The target was a thioesterase with this sequence: MTIDISNPSDPSEWTVSTDITVNWGDMDALGHVNHSVFATWMETARMMYFTKVGMMEIYENSNIGPILARIEVDYKFPIVYPDVVKVRTSVSRIGNSSFDMAYQISSLAKEGEVAAVGKVVGVLVDYDTGKPIPIPDELRNSIIEFEGGNISD

The starting nanobody had this sequence: EVQLLESGGGEVQPGGSLRLSCAASGFTFSDDFMSWYRQAPGKQREWVSTIEDDGSKYYAESVKGRFTISRDNAKNTLYLQMSSLRAEDTAVYYCARAHTEKIGNLNIFGNLVWGQGTLVTVKP

Predicted structure:
Amino acid sequence: MTIDISNPSDPSEWTVSTDITVNWGDMDALGHVNHSVFATWMETARMMYFTKVGMMEIYENSNIGPILARIEVDYKFPIVYPDVVKVRTSVSRIGNSSFDMAYQISSLAKEGEVAAVGKVVGVLVDYDTGKPIPIPDELRNSIIEFEGGNISD
Amino acid sequence: EVQLLESGGGEVQPGGSLRLSCAASGFTFSDDFMSWYRQAPGKQREWVSTIEDDGSKYYAESVKGRFTISRDNAKNTLYLQMSSLRAEDTAVYYCARAHTEKIGNLNIFGNLVWGQGTLVTVKP
């Protein structure tokens, strides 16, 4: 990923984008969407990504799957009901057992202004042993192809 | 076969206006995100603007307020209305198509497909 994720860019340079309706109940007593809801939006996009690349099939068949090691979110401005957020993600780095995902969350009510950016670090683990394992070549290649070759080691 | 053919380029004085068109064929135009990119001599191709299938519009900061992207799905045509043109807008402008697979609320983007470009020259 070579674009500035903090500013508007071609949304089609992201690998996936999903629209999520902001619910009234997402807001907290301070009158805007609670910061923890942003992580839930990121999770929604991440699970769609994992399903598309075959990560969830591997988990169902072999008990090998992802776990988050780190989540970072930089909040730019608060989101309020009503709105639709556009949540975008790509895998930005793939290592031996780990991978990074970049995120951008923009507000349709604010004409696509970036409300938050984020990063997660995921690790592939064997849930039977609790230990990290190397990403199988099939999954690694699926991710690389899905990213169109625009991924760093 | 996907085909994108840009037109409307030319020479213009600073402060002038041009309207670029991109005629599209070989895909379902109304389903896809469409973009304009530009490349000045000796520079990397840079993003200018994108319009989603739902009409949402995005602009690079350098052109915001001066350029307007639009689409006419009945004519399979993408437009870029450029105004208040500056010397630094001199470039070959490319129409680009992002194949968009939709699964419910999810958009999945393929690689961009490019047109041949149309030259815009803003005189110093």

All structures and effects described here were predicted by computation and assessed at the binding interface, not measured.

The first mutant changed binder Asp54 to Glu, Tyr58 to Met and Asn105 to Pro, and predicted binding was weaker. The original residues had formed a salt bridge with target Lys86 and hydrogen bonds with target Arg88, Thr18 and Asp19. The mutant could not be placed reliably, leaving the cause unresolved, and the starting design remained the incumbent.

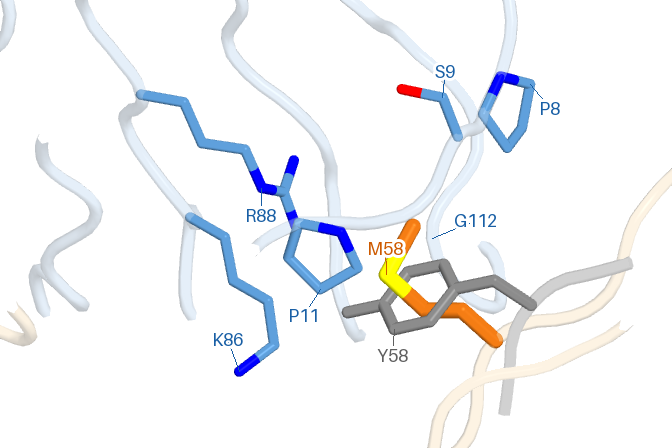
Binder Tyr58 (gray) to Met (orange), with target residues including Pro11 and Arg88 in blue. In every panel, a dashed line is a polar contact in that particular model; only those that persist from model to model count as bonds in the text.

Mutating Asp54 to Gly, Ala98 to His and Ile108 to Leu was predicted to impair binding severely. In the incumbent, Ala98 only grazed target Ser12, while Ile108 rested against target Lys52 and Phe146. Glycine could not have kept the salt bridge of Asp54, but without a dependable model no single mutation could be blamed.

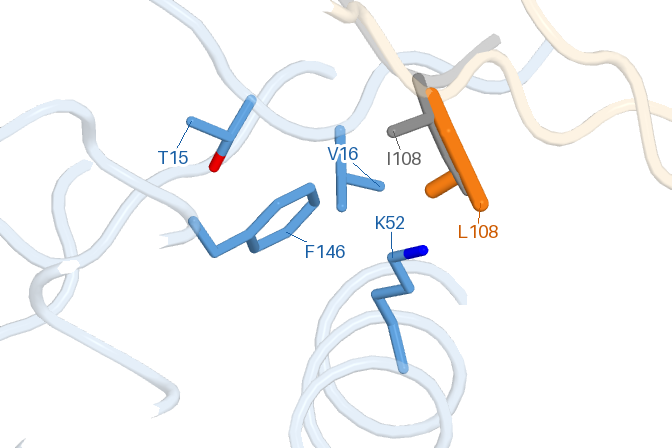
Ile108 to Leu, with target Lys52 and Phe146.

With Leu106 to Thr and Leu112 to Lys, both in CDR3, the modelled interface improved greatly, and this mutant became the incumbent. Thr106 gave up leucine's contact with target Val16 but stayed against Met48 and hydrogen-bonded to Thr18. Lys112 turned a marginal contact into salt bridges with target Asp10 and Glu13 and a hydrogen bond to Ser12. Both plausibly suited their polar neighbours better than leucine, although their contributions were not separated.

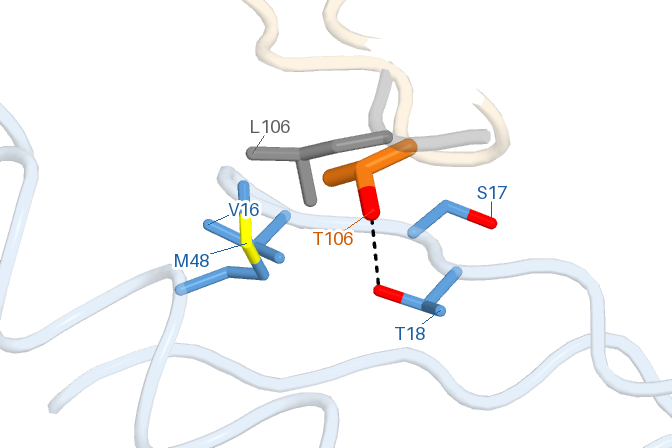
Leu106 to Thr, with target Val16, Thr18 and Met48.

A mutant combining Thr50 to Asp and Thr106 to Tyr came out far behind in the prediction. It replaced the threonines that hydrogen-bonded to target Asp10 and Thr18. No trustworthy binding geometry emerged, so charge repulsion and crowding remained only possible explanations.

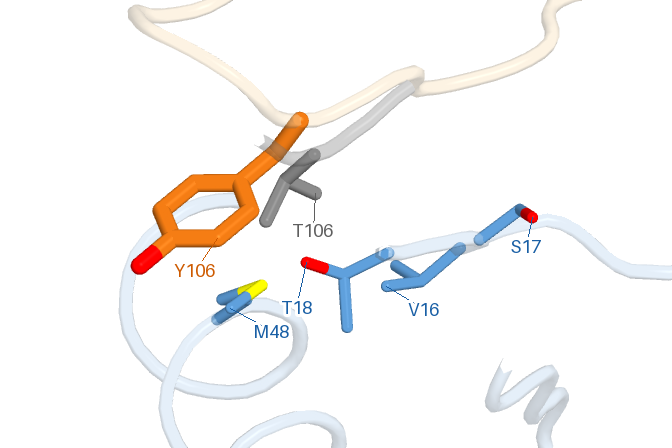
Thr106 to Tyr, with target Thr18 and Met48.

Phe109 to Tyr alone made predicted binding much weaker. Tyrosine retained the contacts with target Ser12, Thr15 and Ser17 and added Trp14, so the contacts did not explain the loss. The added hydroxyl may have been costly to bury.

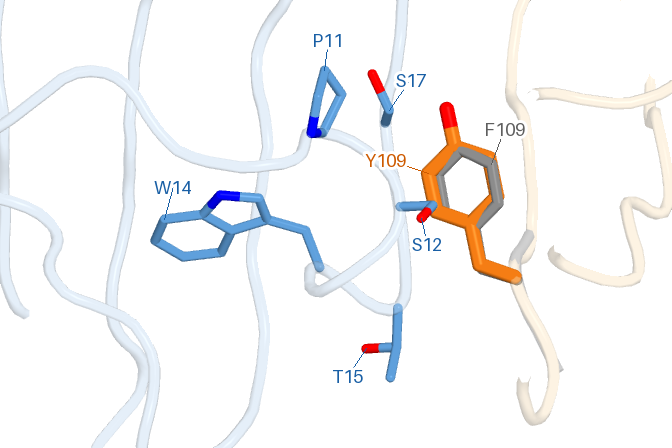
Phe109 to Tyr, with target Ser12, Trp14, Thr15 and Ser17.

Together, Tyr58 to Ile, Ile103 to Val and Asn105 to Tyr left predicted binding essentially unchanged, and the incumbent stood. The new residues still touched target Pro11, Met48 and Asp19, respectively. Side-chain hydrogen bonds to target Arg88 and the Asp19 backbone disappeared, suggesting that they were dispensable or that their loss was offset.

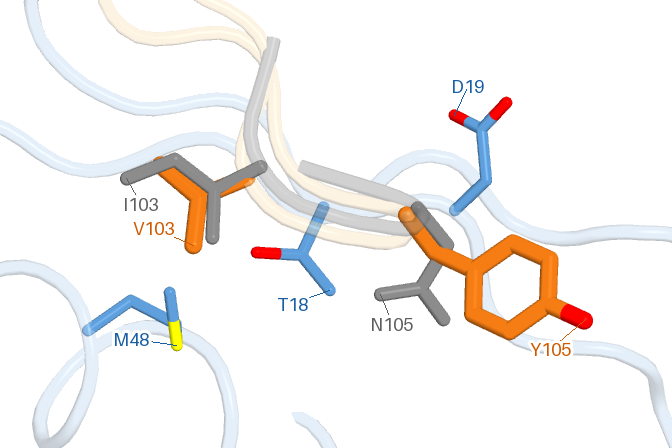
Asn105 to Tyr and Ile103 to Val, with target Thr18, Asp19 and Met48.

After Ser35 to His and Asn105 to His, the modelled interface deteriorated. His35 kept a hydrogen bond to target Asp10 and added one to Ser12, while His105 kept the backbone pairing with target Asp19 but lost the side-chain bond. Binder Thr50 also lost its bond to target Asp10, perhaps because the larger His35 disturbed its neighbours.

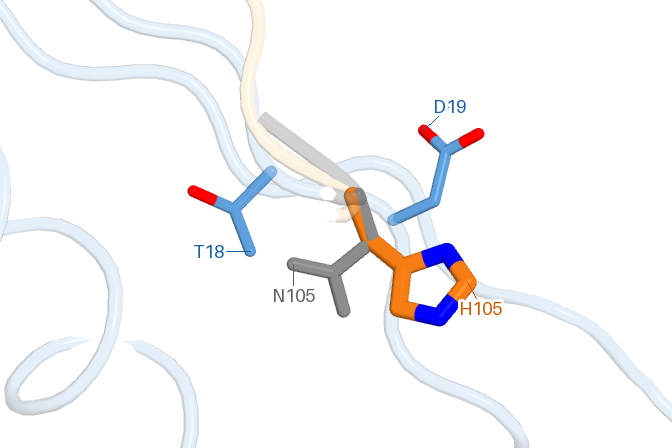
Asn105 to His, with target Thr18 and Asp19.

Phe33 to Tyr, Tyr58 to Trp and Ile108 to Phe were jointly predicted to improve binding and were carried forward. Tyr33 reached target Pro11 as well as Ser12, and Trp58 exchanged a hydrogen bond to target Arg88 for contact with Val114. Phe108 extended beyond target Lys52 and Phe146 to Val16 and Met48. Fuller coverage of nonpolar surface probably helped, though no mutation could be credited individually.

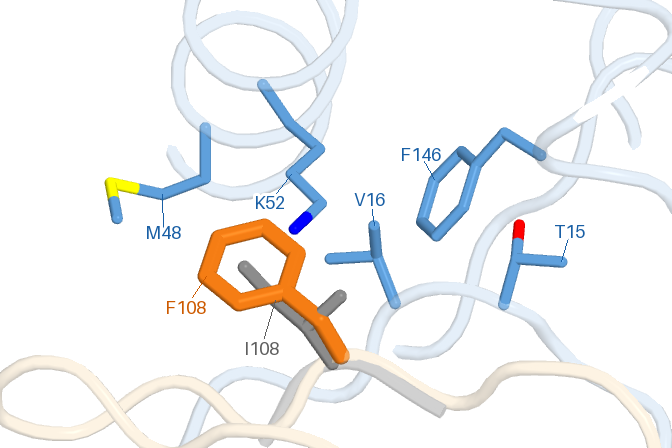
Ile108 to Phe, with target Val16, Met48, Lys52 and Phe146.

The single mutation Phe109 to Ile came out ahead in the prediction and entered the incumbent. Isoleucine preserved the backbone hydrogen bond with target Thr15 and the contacts with Ser12 and Trp14, while also reaching Val16. A branched aliphatic chain seemed to fit this site better than a flat ring. Elsewhere, binder Trp47 gained a hydrogen bond to target Asp10.

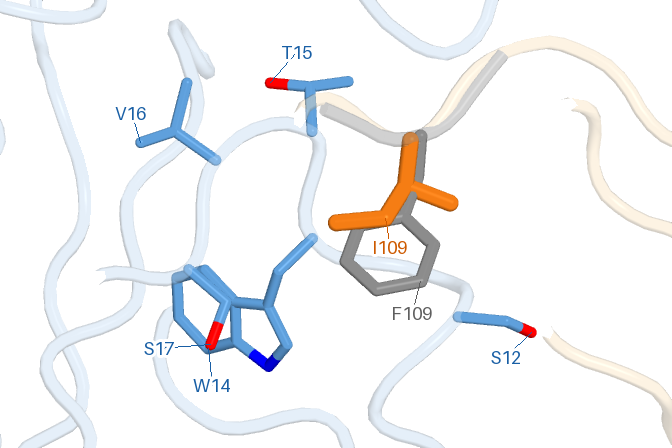
Phe109 to Ile, with target Ser12, Trp14, Thr15 and Val16.

Changing Asn105 to Asp made no appreciable difference to predicted binding, and the mutation was not retained. Both residues paired with target Asp19 through the backbone, an interaction that probably depended little on which of these side chains was present.

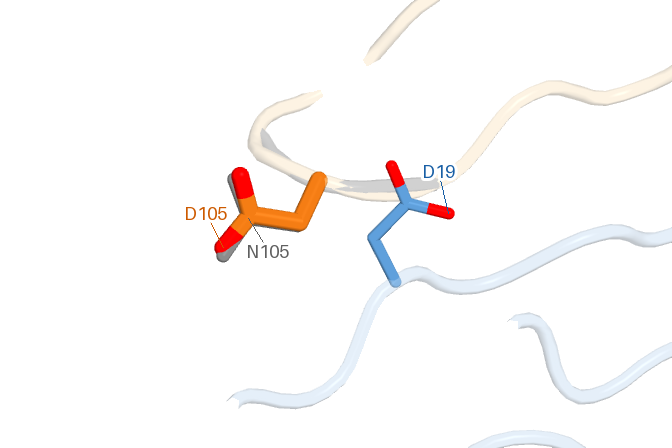
Asn105 to Asp, with target Asp19.

On its own, Thr50 to Asp caused the modelled interface to deteriorate sharply. Contact with target Pro11 survived, but the hydrogen bond to target Asp10 gave way to a close approach between negative charges. Replacing a hydrogen-bond donor with a repelling carboxylate was the likely cause.

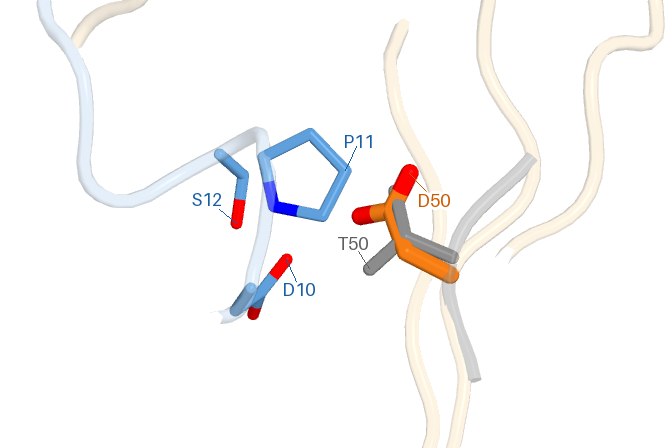
Thr50 to Asp, with target Asp10, Pro11 and Ser12.

For the mutant carrying Tyr33 to Ser, Asn111 to His and Lys112 to His, predicted binding was far weaker. Ser33 lost target Pro11 and scarcely reached Ser12, while His112 still hydrogen-bonded to target Ser12 but lacked the salt bridge to Glu13. Closer contact between His111 and target Gly148 apparently could not compensate.

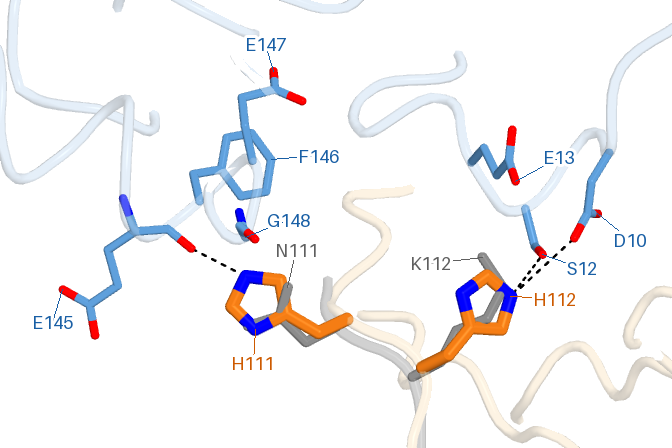
Lys112 to His and Asn111 to His, with target Ser12, Glu13 and Gly148.

Tyr33 to Trp, Glu52 to Leu and Trp58 to Gln came out about level in the prediction, leaving the incumbent in place. Leu52 traded salt bridges with target Lys86 and Arg88 for packing against Pro11 and Lys86. Gln58 lost target Lys86, whereas Trp33 gained target Ser17 and binder Lys112 formed a salt bridge with target Asp10. The gains and losses may have cancelled.

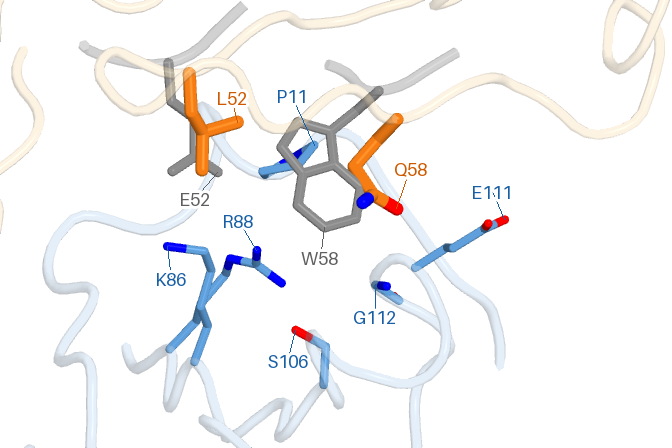
Trp58 to Gln and Glu52 to Leu, with target Pro11, Lys86, Arg88 and Gly112.

Pairing Thr106 to Val with Ile109 to Val was predicted to impair binding. Val106 stayed against target Met48 but had no hydroxyl to bond with Thr18, and the shorter Val109 no longer reached target Trp14 or Val16. Either loss could have been responsible.

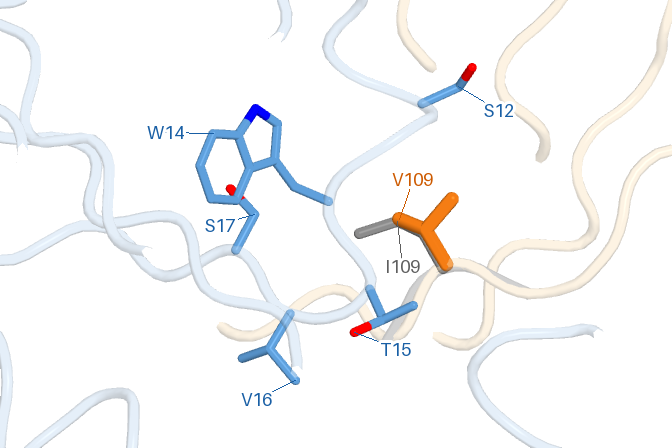
Ile109 to Val, with target Trp14, Thr15 and Val16.

With Asn107 to Val, Phe108 to Arg and Ile109 to Gly, the mutant fell far behind in the prediction. Backbone pairing with target Ser17 and Thr15 persisted, but Gly109 had no side chain to fill its site, and Arg108 lost target Met48 while bringing a positive charge near Lys52. Backbone bonds alone appeared insufficient to sustain this part of the interface.

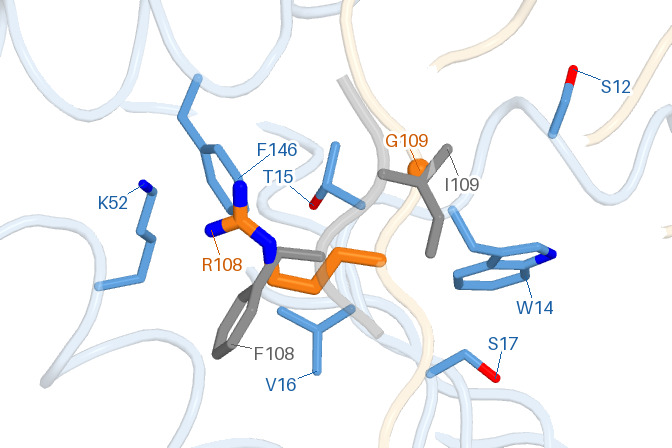
Phe108 to Arg and Ile109 to Gly, with target Trp14, Val16, Lys52 and Phe146.

Introducing Thr50 to Val, Thr106 to Phe and Asn111 to Thr weakened predicted binding greatly. Val50 and Phe106 forfeited the hydrogen bonds to target Asp10 and Thr18, and binder Asn105 shifted its backbone bond from target Asp19 to Thr18. Added contacts of Phe106 with target Thr44 and of Thr111 with target Gly148 seemingly did not repay these losses.

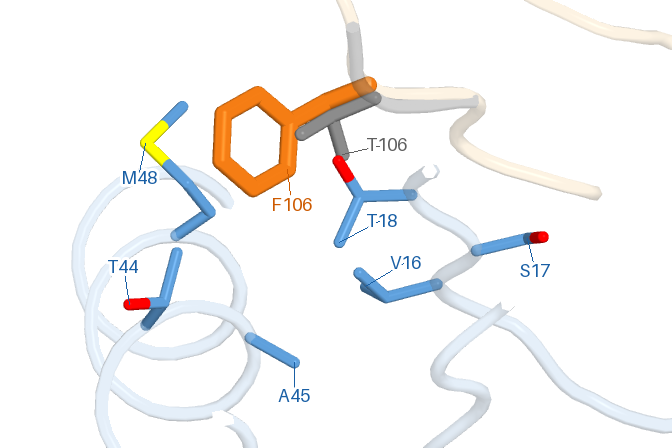
Thr106 to Phe, with target Thr18, Thr44 and Met48.

When Ile109 was mutated to Gln, the modelled interface deteriorated severely. Glutamine kept the backbone bond with target Thr15 but lost contact with Ser12 and Val16. As with tyrosine earlier, a polar group seemed poorly suited to this site.

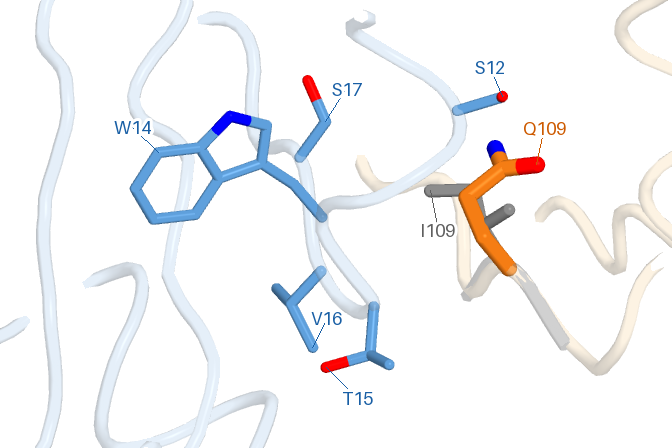
Ile109 to Gln, with target Ser12, Trp14, Thr15 and Val16.

The best design overall carried Phe33 to Tyr, Tyr58 to Trp, Leu106 to Thr, Ile108 to Phe, Phe109 to Ile and Leu112 to Lys. Its interface was modelled with confidence, and its predicted binding was much stronger than that of the starting nanobody.

Its sequence was: EVQLLESGGGEVQPGGSLRLSCAASGFTFSDDYMSWYRQAPGKQREWVSTIEDDGSKWYAESVKGRFTISRDNAKNTLYLQMSSLRAEDTAVYYCARAHTEKIGNTNFIGNKVWGQGTLVTVKP

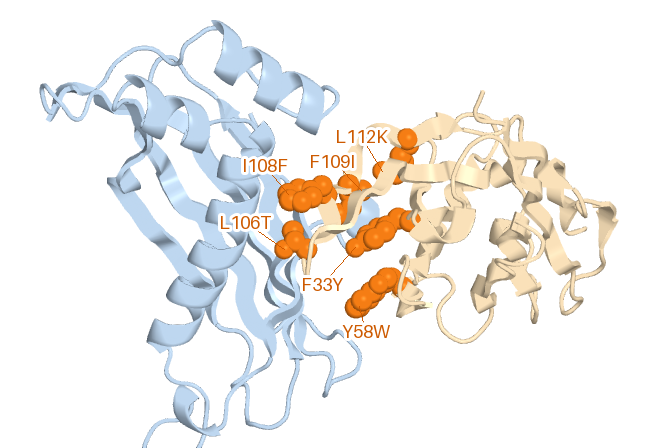
The final complex, with the target in pale blue, the binder in pale orange and the side chains that differ from the start as orange spheres.

Overall, the predictions favored a binder whose CDR3 backbone paired with target Asp19, Ser17 and Thr15 through positions 105, 107 and 109. Position 109 did best with a branched hydrophobic chain long enough to reach target Trp14 and Val16, whereas 105 accepted either Asn or Asp. Combined mutations also supported Phe108 across target Val16, Met48 and Phe146, a small hydroxyl-bearing residue at 106 beside target Thr18, and aromatic residues at 33 and 58 around target Pro11, although Gln58 was tolerated in one combination. Target Asp10 and Glu13 were best met by hydrogen-bond donors and positive charge, supplied by binder Tyr37, Trp47, Thr50 and Lys112. The predictions most clearly disfavored an acid at binder position 50 and polar side chains at 109. Less certainly, they argued against shrinking 33 or 109, placing a bulky ring at 106, adding positive charge at 108 or removing it from 112.